An antibody Fv against a translation elongation factor-like protein

The starting design is an antibody Fv whose heavy chain (HC) and light chain (LC) both contact a translation elongation factor-like protein from a Marinimicrobia bacterium. Structures are computed rather than measured, and every verdict on binding comes from a predicted score for the interface.

Target: MKEEEIGYVSNFMGNISVVIIEMTSGTLETGDTVHFKGRTTDFSETVSSMQIDHESVDKVKKNDSLGLKVKNKVRKRDKVYKVVD

Starting design: VH: EVQLQESGPSLVKPSQTLSLTCSVTGDSDSKDYISWIRKFPGNKLEYMGYIAYDGSTFYHPSLKSRISITRDTSKNQHYLQLSSVTTEDTATYYCANWQLLYWGEGTLVTVSA VL: DIVLTQSPATLSVTPGDSVSLSCRASQSILVFLHWYQQKSHESPRLLIKYVSVLVSGIPSRFSGSGSGTDFTLSINSVETEDFGMYFCQQTYQKLRTFGGGTKLEIK

Here is the predicted structure of the unmutated complex.
């Protein structure tokens, strides 16, 4: 299936396993699958919850910054893709 | 894009309730949370609290006994009430979206006998 | 409460100068630090979010750096429209707090 680039990693806080994603296009909703891709990063994760500054949100769009807890390490500037059908 | 505008009385007497309205126009989808912030004389900013999409609220602990933040989603209006005011509550009051990206123009409220 | 301490309180410069404004947190706030500008008779304007992410429409002469407790806002080649107040603000806790501000004024 195809993927659409939706943003990039602006920060990763390894001690709490939270990535900050900057949305550059498209939308992202709870239940979507994201693919993190960079020089040392290549994994997918289903979005189970998203937060903007301690408040849960169900959907984000271009120009939003969101926090997402992830199971694997990411690095600044890793690209973020949304899996689409 | 969101536009916000505060309105309400500019003069309130001590011991009364300060009541302000924030009118919100533009894209008001479910993630647009509204915060209230005030700026005291001397340029000190204080975050007062917010109301979230689901109607839950968070209040500054020092204001918790006196503050109420509510809304009317059918009118796209949010309300601030601050009871038992004193002259120390004199400030410019702003509403803003929760991320503080869009701010209202602010309204000066003076508490004076 | 997380206290944000900004320095200097006032910074007098000539247009064209490059400047750095400091914000120090009383405890680690990771990267949950944001910068605002407030010009005379205007509402605050968000410049930078999460330490270093420039808000759309903000000139590239603004940049931010730091993490944990020490943060810096830099303005490369100050322009006349840049004079005003600058505040840092944290969202590490639900109780958001602001710094006391730095006034950037013309020398």
């Amino acid at each position: 299936m195809k993927e659409e680039e939706i943003g990039y990693v602006s920060n990763f806080m390894g001690n709490i396993s939270v990535v900050i994603i900057e949305m550059t296009s498209g939308t992202l909703e709870t239940g979507d699958t994201v693919h993190f891709k960079g020089r040392t990063t290549d994994f997918s994760e289903t979005v189970s919850s998203m937060q903007i500054d301690h408040e849960s949100v169900d959907k984000v769009k271009k120009n939003d910054s969101l926090g997402l807890k992830v199971k694997n390490k990411v690095r600044k500037r890793d690209k973020v893709y949304k899996v689409v059908d | 894009e969101v536009q916000l505008q505060e309105s309400g009385p500019s003069l309130v007497k001590p011991s009364q309730t300060l009541s302000l309205t924030c009118s919100v126009t533009g894209d008001s989808d479910s993630k647009d949370y509204i915060s209230w912030i005030r700026k005291f004389p001397g340029n000190k900013l204080e975050y007062m609290g917010y109301i979230a999409y689901d109607g839950s609220t968070f209040y500054h602990p020092s204001l918790k006994s006196r503050i109420s933040i509510t809304r009317d989603t059918s009118k796209n209006q949010h309300y601030l009430q601050l009871s038992s005011v004193t002259t120390e509550d004199t400030a410019t009051y702003y509403c803003a979206n929760w991320q503080l990206l869009y701010w209202g123009e602010g309204t000066l409220v003076t508490v004076s006998a | 409460d997380i206290v944000l301490t900004q320095s200097p309180a006032t910074l007098s410069v000539t247009p064209g100068d490059s400047v750095s404004l400091s914000c120090r947190a009383s405890q680690s706030i990771l990267v949950f630090l944001h910068w605002y500008q407030q010009k005379s008779h205007e509402s605050p304007r968000l410049l930078i979010k999460y330490v270093s992410v420039l808000v759309s429409g903000i000139p590239s002469r603004f940049s931010g750096s730091g993490s944990g407790t020490d943060f810096t806002l830099s303005i490369n080649s100050v322009e006349t429209e840049d004079f005003g107040m600058y505040f840092c603000q944290q969202t590490y806790q639900k109780l958001r707090t602001f710094g006391g501000g730095t006034k950037l004024e013309i020398k």

Numbering is sequential along each chain. Binder residues are marked HC or LC, and unmarked residues are the target's.

The light chain covers target strands bearing Asn11, Met13, Ile20, Glu22 and Ser65. Both chains meet the loop from Ile52 to Glu55, where HC Trp98 packs and HC Tyr50 hydrogen-bonds to Glu55. Each variant is made from the working design, the best so far, and compared with it.

Q: LC Lys49 forms a salt bridge with Glu22, LC Tyr50 and LC Thr91 hydrogen-bond to Asp53, and LC Gln93 grazes His54. What does LC Lys49Arg/Tyr50Pro/Thr91Glu/Gln93Tyr do?

A: It scores far below the starting design, and no reliable pose emerges. Removing a hydrogen-bonding ring and placing an acid beside Asp53 are both plausible causes.

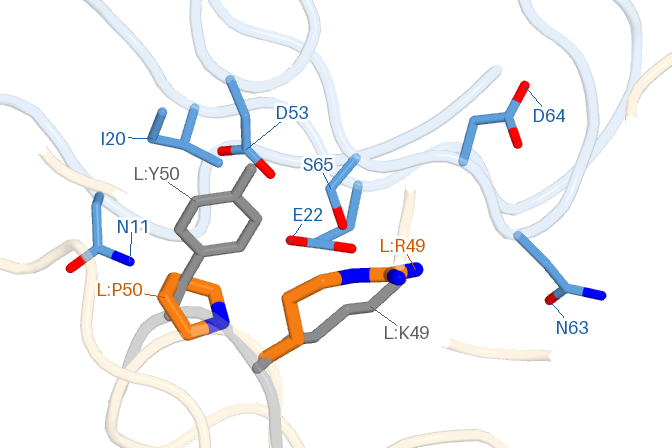
LC Lys49Arg/Tyr50Pro laid onto the starting pose near Glu22, Asp53 and Ser65, with old side chains gray, new ones orange and target residues blue. In every panel, a dashed line is a polar contact in that particular model; only those that persist from model to model count as bonds in the text.

Q: LC Phe32 rests on Met13, and the backbone of LC Tyr92 hydrogen-bonds to His54. How does LC Phe32Leu/Tyr92Arg fare?

A: The variant ranks far lower, and its placement is uncertain. Leucine may cover Met13 less well than a ring, but the arginine could equally be responsible.

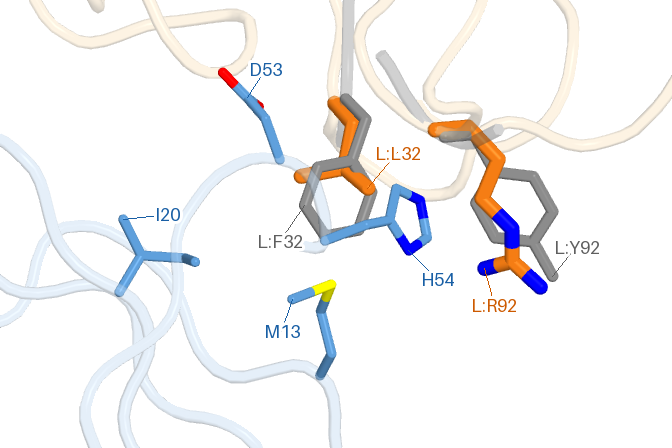
LC Phe32Leu/Tyr92Arg with Met13, Ile20 and His54.

Q: HC Ala52 and HC Phe58 have no stable contacts, LC Phe32 touches Met13, and LC Arg96 hydrogen-bonds to the Asp53 backbone. What follows from HC Ala52Leu/Phe58Tyr with LC Phe32Tyr/Arg96Lys?

A: This variant scores above the starting design and becomes the working design. HC Leu52 reaches Glu55, which HC Tyr33 lets go, and LC Tyr32 spans Met13 and His54. HC Tyr58 stays out of contact, while LC Lys96 only brushes Asp53. The new packing may explain the gain, though the replacements share the credit.

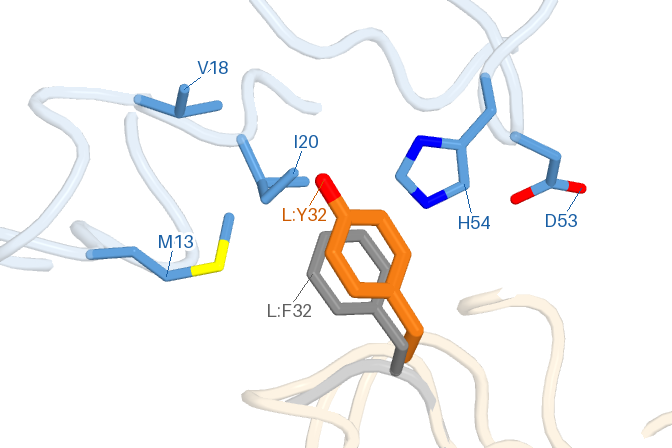
LC Phe32Tyr with Met13, Ile20 and His54.

Q: HC Tyr53, in CDR-H2, just reaches Asp58. What happens with HC Tyr53Pro?

A: It ranks higher and is carried forward. The proline has no lasting contact, but HC Trp98 now packs against Val57 and LC Lys96 against Asp53. Proline restricts the backbone, so the benefit may come indirectly through loop shape.

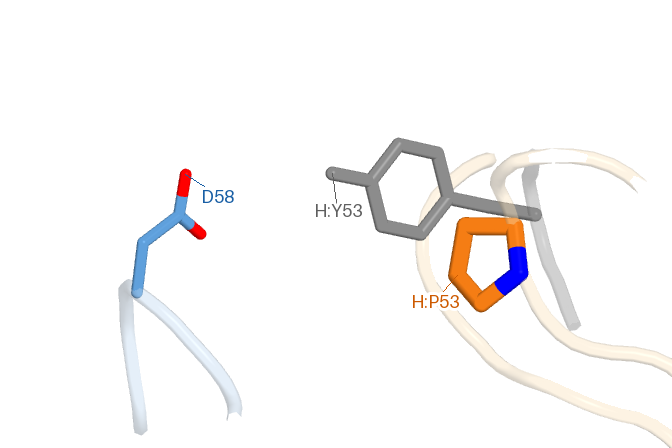
HC Tyr53Pro with Asp58.

Q: HC Leu52 lies against Glu55. What is the effect of reverting it with HC Leu52Ala?

A: The variant scores below the working design, so leucine stays. Alanine does not reach Glu55, and contacts elsewhere with Val57, Ile16 and His54 are lost. The larger side chain probably helps seat the Fv.

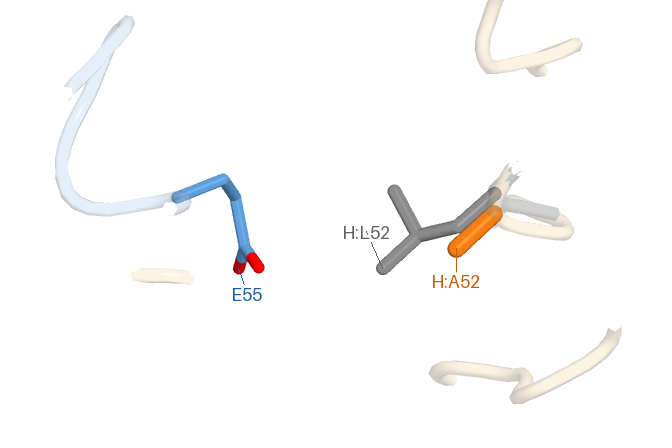
HC Leu52Ala with Glu55.

Q: LC Tyr32, in CDR-L1, presses on Met13. How does LC Tyr32Asp compare?

A: It ranks far lower. Aspartate leaves Met13 and merely skims His54, while LC Leu30 loses Ile16. A short, charged side chain is probably a poor cover for this hydrophobic patch.

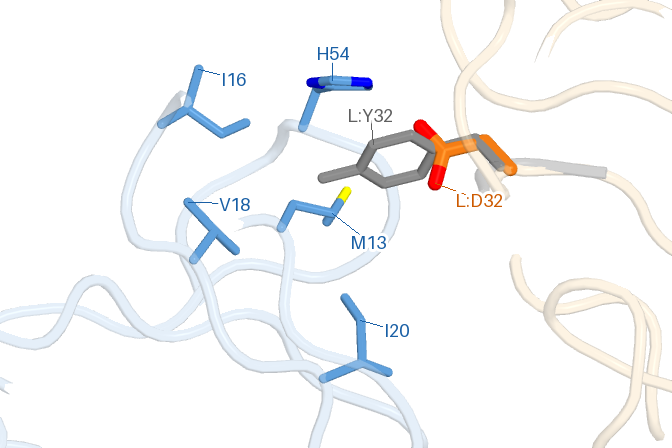
LC Tyr32Asp with Met13, Ile16, Ile20 and His54.

Q: LC Val53 packs against Glu22, and LC Tyr92 hydrogen-bonds to His54 through its backbone. Where does LC Val53Thr/Tyr92Asn land?

A: It scores above the working design and replaces it. LC Thr53 keeps the Glu22 contact, and LC Asn92 adds a side-chain hydrogen bond to His54. HC Leu101 and HC Tyr102 engage Asn63, although contacts elsewhere with Ile16, Asp53 and His54 drop away. Small polar residues seem to suit these polar partners, but neither replacement is tested alone.

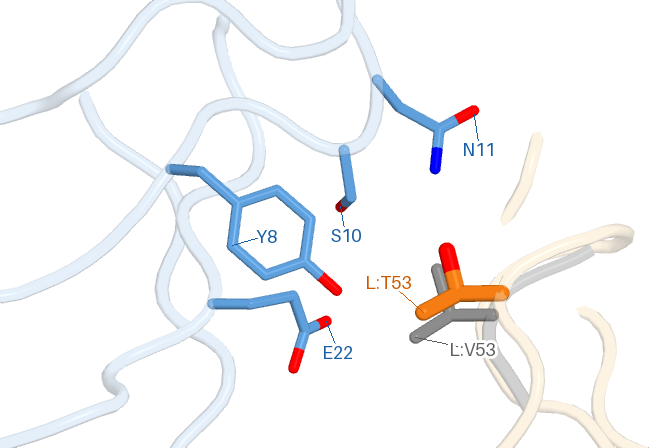
LC Val53Thr with Ser10, Asn11 and Glu22.

Q: LC Thr91 packs on and hydrogen-bonds to Asp53, while LC Leu95 has no regular partner. What comes of LC Thr91Ser/Leu95Pro?

A: The two designs rank about level, and the working design is kept. Serine preserves both interactions, and proline stays clear of the target. Threonine's methyl group appears dispensable here.

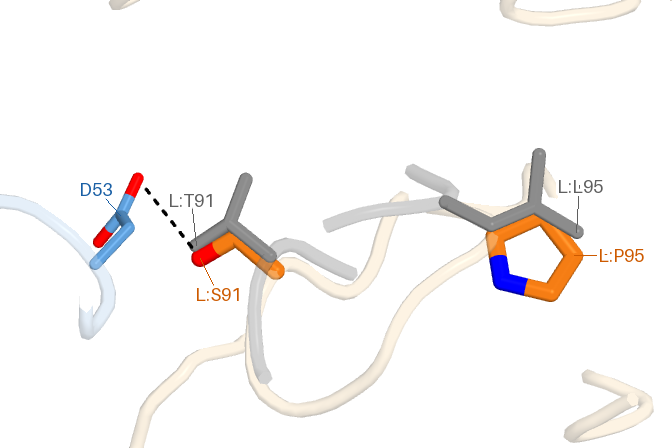
LC Thr91Ser/Leu95Pro with Asp53.

Q: HC Asp32, in CDR-H1, makes no sustained contact. What does HC Asp32Ser do?

A: The ranking is essentially unchanged, and the replacement is not adopted. Serine also stays off the target, which probably explains the indifference.

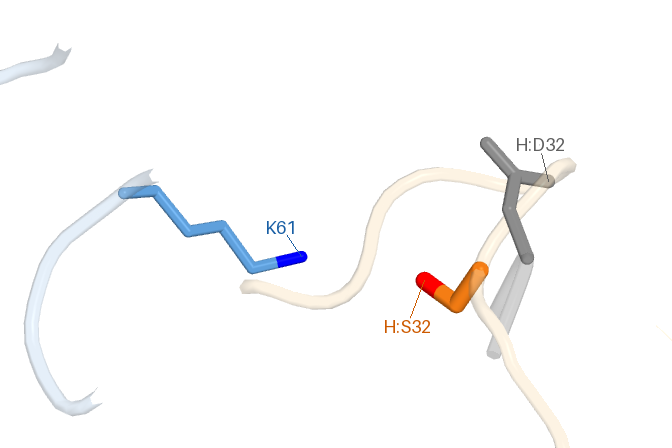
HC Asp32Ser with Lys61.

Q: HC Tyr33 grazes Val57. LC Leu30, LC Val31 and LC Tyr32 surround Met13, with the valine also on Asn11 and the tyrosine on Ile20 and His54. How does HC Tyr33His with LC Leu30Phe/Val31Ile/Tyr32Phe fare?

A: It scores far below the working design. LC Ile31 holds both contacts, but LC Phe32 keeps only Met13, and HC His33 and LC Phe30 are out of contact. LC Tyr50 and LC Thr91 lose their hydrogen bonds to Asp53. Together, these modest replacements may shift how the light chain sits.

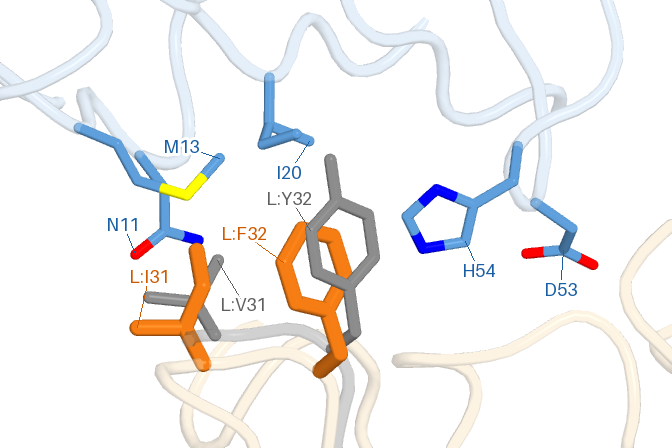
LC Val31Ile/Tyr32Phe with Asn11, Met13, Ile20 and His54.

Q: LC Val31 touches both Asn11 and Met13. What about LC Val31Ala?

A: This one ranks lower. Alanine retains Met13 but loses Asn11, suggesting that valine's branches are needed to span the two.

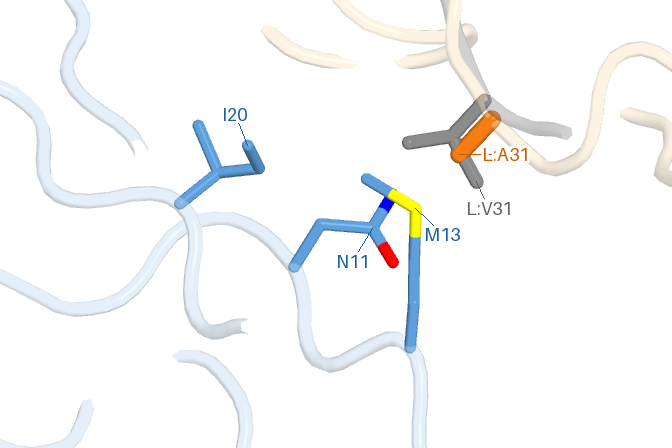
LC Val31Ala with Asn11 and Met13.

Q: HC Asp29 now only brushes Lys61, HC Leu101 and HC Tyr102 contact Asn63, and LC Thr91 hydrogen-bonds to Asp53. What results from HC Asp29Tyr/Leu101Gly/Tyr102Trp with LC Thr91Arg?

A: The variant scores below the working design. HC Tyr29 packs on Lys59 and hydrogen-bonds to its backbone, and LC Arg91 forms a salt bridge with Asp53. However, both CDR-H3 replacements lose Asn63, and HC Gln99 stops packing on Ser65. Those losses may outweigh the gains.

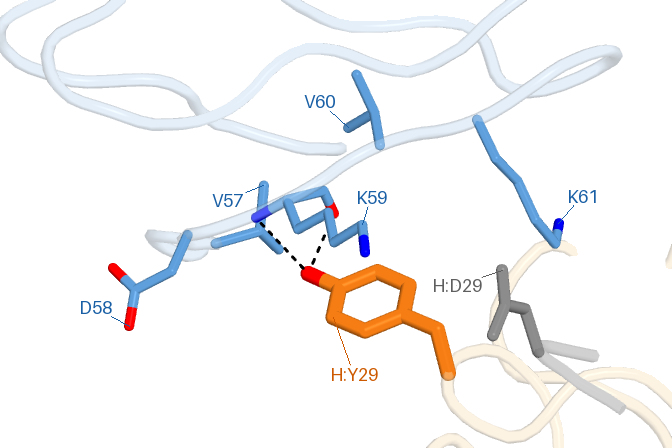
HC Asp29Tyr with Asp58, Lys59 and Lys61.

Q: HC Tyr102 hydrogen-bonds to Asn63, LC Thr91 to Asp53 and LC Asn92 to His54. LC Tyr50 touches Asn11, Ile20, Asp53 and Ser65. How does HC Tyr102Arg with LC Tyr50Gly/Thr91Ser/Asn92Asp compare?

A: It ranks far lower. LC Gly50 scarcely reaches Asn11, HC Arg102 loses Asn63, and LC Ser91 and LC Asp92 make only backbone hydrogen bonds to His54. Since that serine was tolerated earlier, the gap left by LC Tyr50 is a likelier, though unproven, cause.

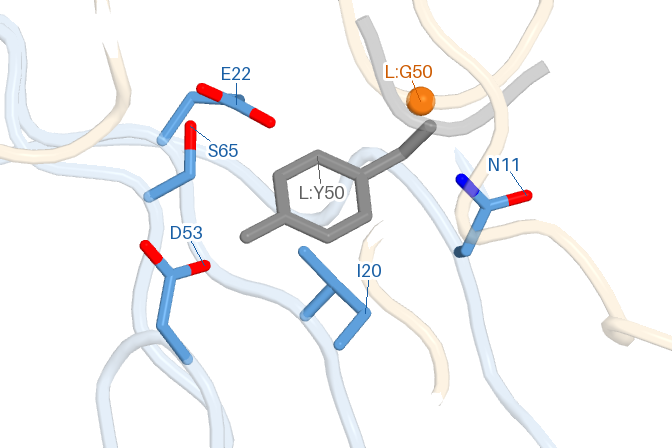
LC Tyr50Gly with Asn11, Ile20, Asp53 and Ser65.

Q: LC Val31 sits against Asn11 and Met13, and LC Thr91 against Asp53. What happens with LC Val31Phe/Thr91Tyr?

A: The pair scores far below the working design, with no dependable pose. Either ring may be too bulky for the space available.

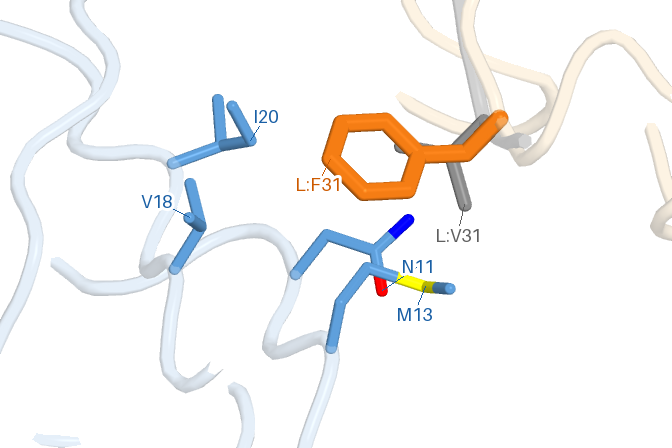
LC Val31Phe with Asn11, Met13 and Ile20.

Q: HC Asp29 skims Lys61, LC Tyr32 covers Met13, Ile20 and His54, LC Thr53 touches Glu22, and LC Lys94 forms a salt bridge with Glu55. Where does HC Asp29Gln with LC Tyr32Arg/Thr53Tyr/Lys94Tyr land?

A: It ranks far lower and cannot be placed with confidence. Putting charge on the Met13 patch and removing the salt bridge could each contribute.

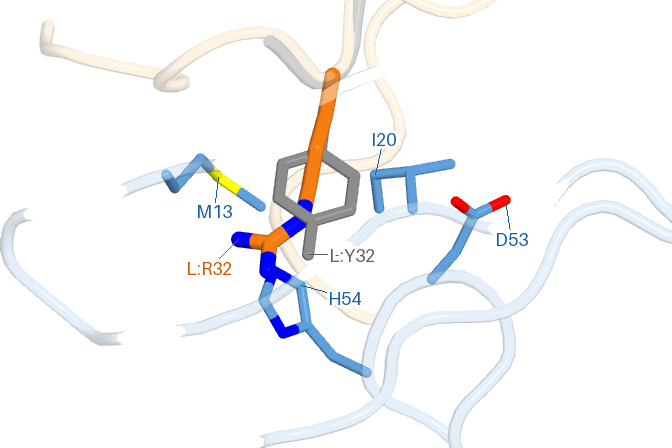
LC Tyr32Arg laid onto the working design's pose, with Met13, Ile20 and His54.

Q: HC Asp29 grazes Lys61, and HC Gln99 packs on Ile52 and Ser65, hydrogen-bonding to the latter's backbone. LC Val31 lies on Asn11 and Met13, and LC Tyr50 on Ile20 and Ser65. What does HC Asp29Gln/Gln99Thr with LC Val31Trp/Tyr50Arg do?

A: The variant scores far below the working design, and its pose is unresolved. Tryptophan may crowd Met13 and arginine may suit Ile20 poorly, but the causes cannot be separated.

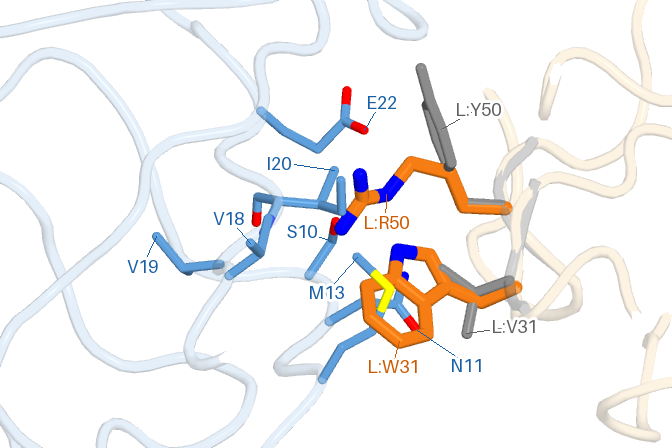
LC Val31Trp/Tyr50Arg laid onto the working design's pose, with Asn11, Met13 and Ile20.

The best design overall carries HC Ala52Leu/Tyr53Pro/Phe58Tyr and LC Phe32Tyr/Val53Thr/Tyr92Asn/Arg96Lys. It ranks far higher than the start, with a confidently predicted interface.

Final design: VH: EVQLQESGPSLVKPSQTLSLTCSVTGDSDSKDYISWIRKFPGNKLEYMGYILPDGSTYYHPSLKSRISITRDTSKNQHYLQLSSVTTEDTATYYCANWQLLYWGEGTLVTVSA VL: DIVLTQSPATLSVTPGDSVSLSCRASQSILVYLHWYQQKSHESPRLLIKYVSTLVSGIPSRFSGSGSGTDFTLSINSVETEDFGMYFCQQTNQKLKTFGGGTKLEIK

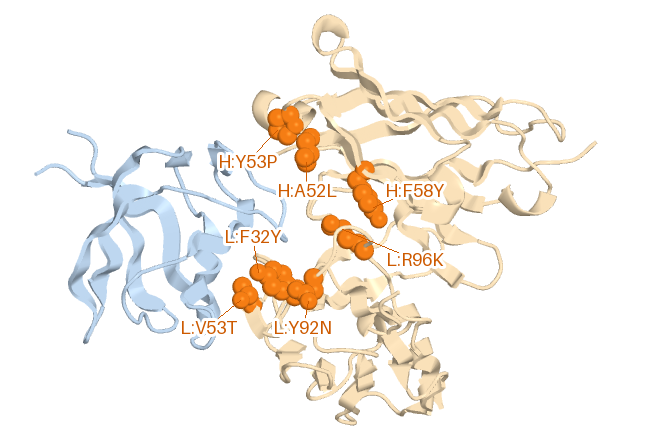
The whole final complex, with the target pale blue, the binder pale orange and side chains that differ from the start as orange spheres.

Over Met13 and Ile20, the predictions favor close hydrophobic and aromatic packing: LC Leu30, a mid-sized branched residue at LC 31, and tyrosines at LC 32 and LC 50. Along the Asp53 to Glu55 loop, they favor hydrogen-bonding partners, with a small hydroxyl side chain at LC 91, asparagine at LC 92 and tyrosine at HC 50.

In the final model, LC Lys49 and LC Lys94 pair with the acidic Glu22 and Glu55. CDR-H3 contributes HC Trp98 and HC Gln99 around Ile52, and HC Leu101 and HC Tyr102 at Asn63. HC Leu52 and HC Pro53 are also favored, although neither is among the final model's main contacts.

The clearest things to avoid are aspartate at LC 32 and alanine at LC 31 or HC 52. On evidence from combined replacements only, the predictions also discourage large rings at LC 31, removal of LC Tyr50 and loss of the Asn63 contacts.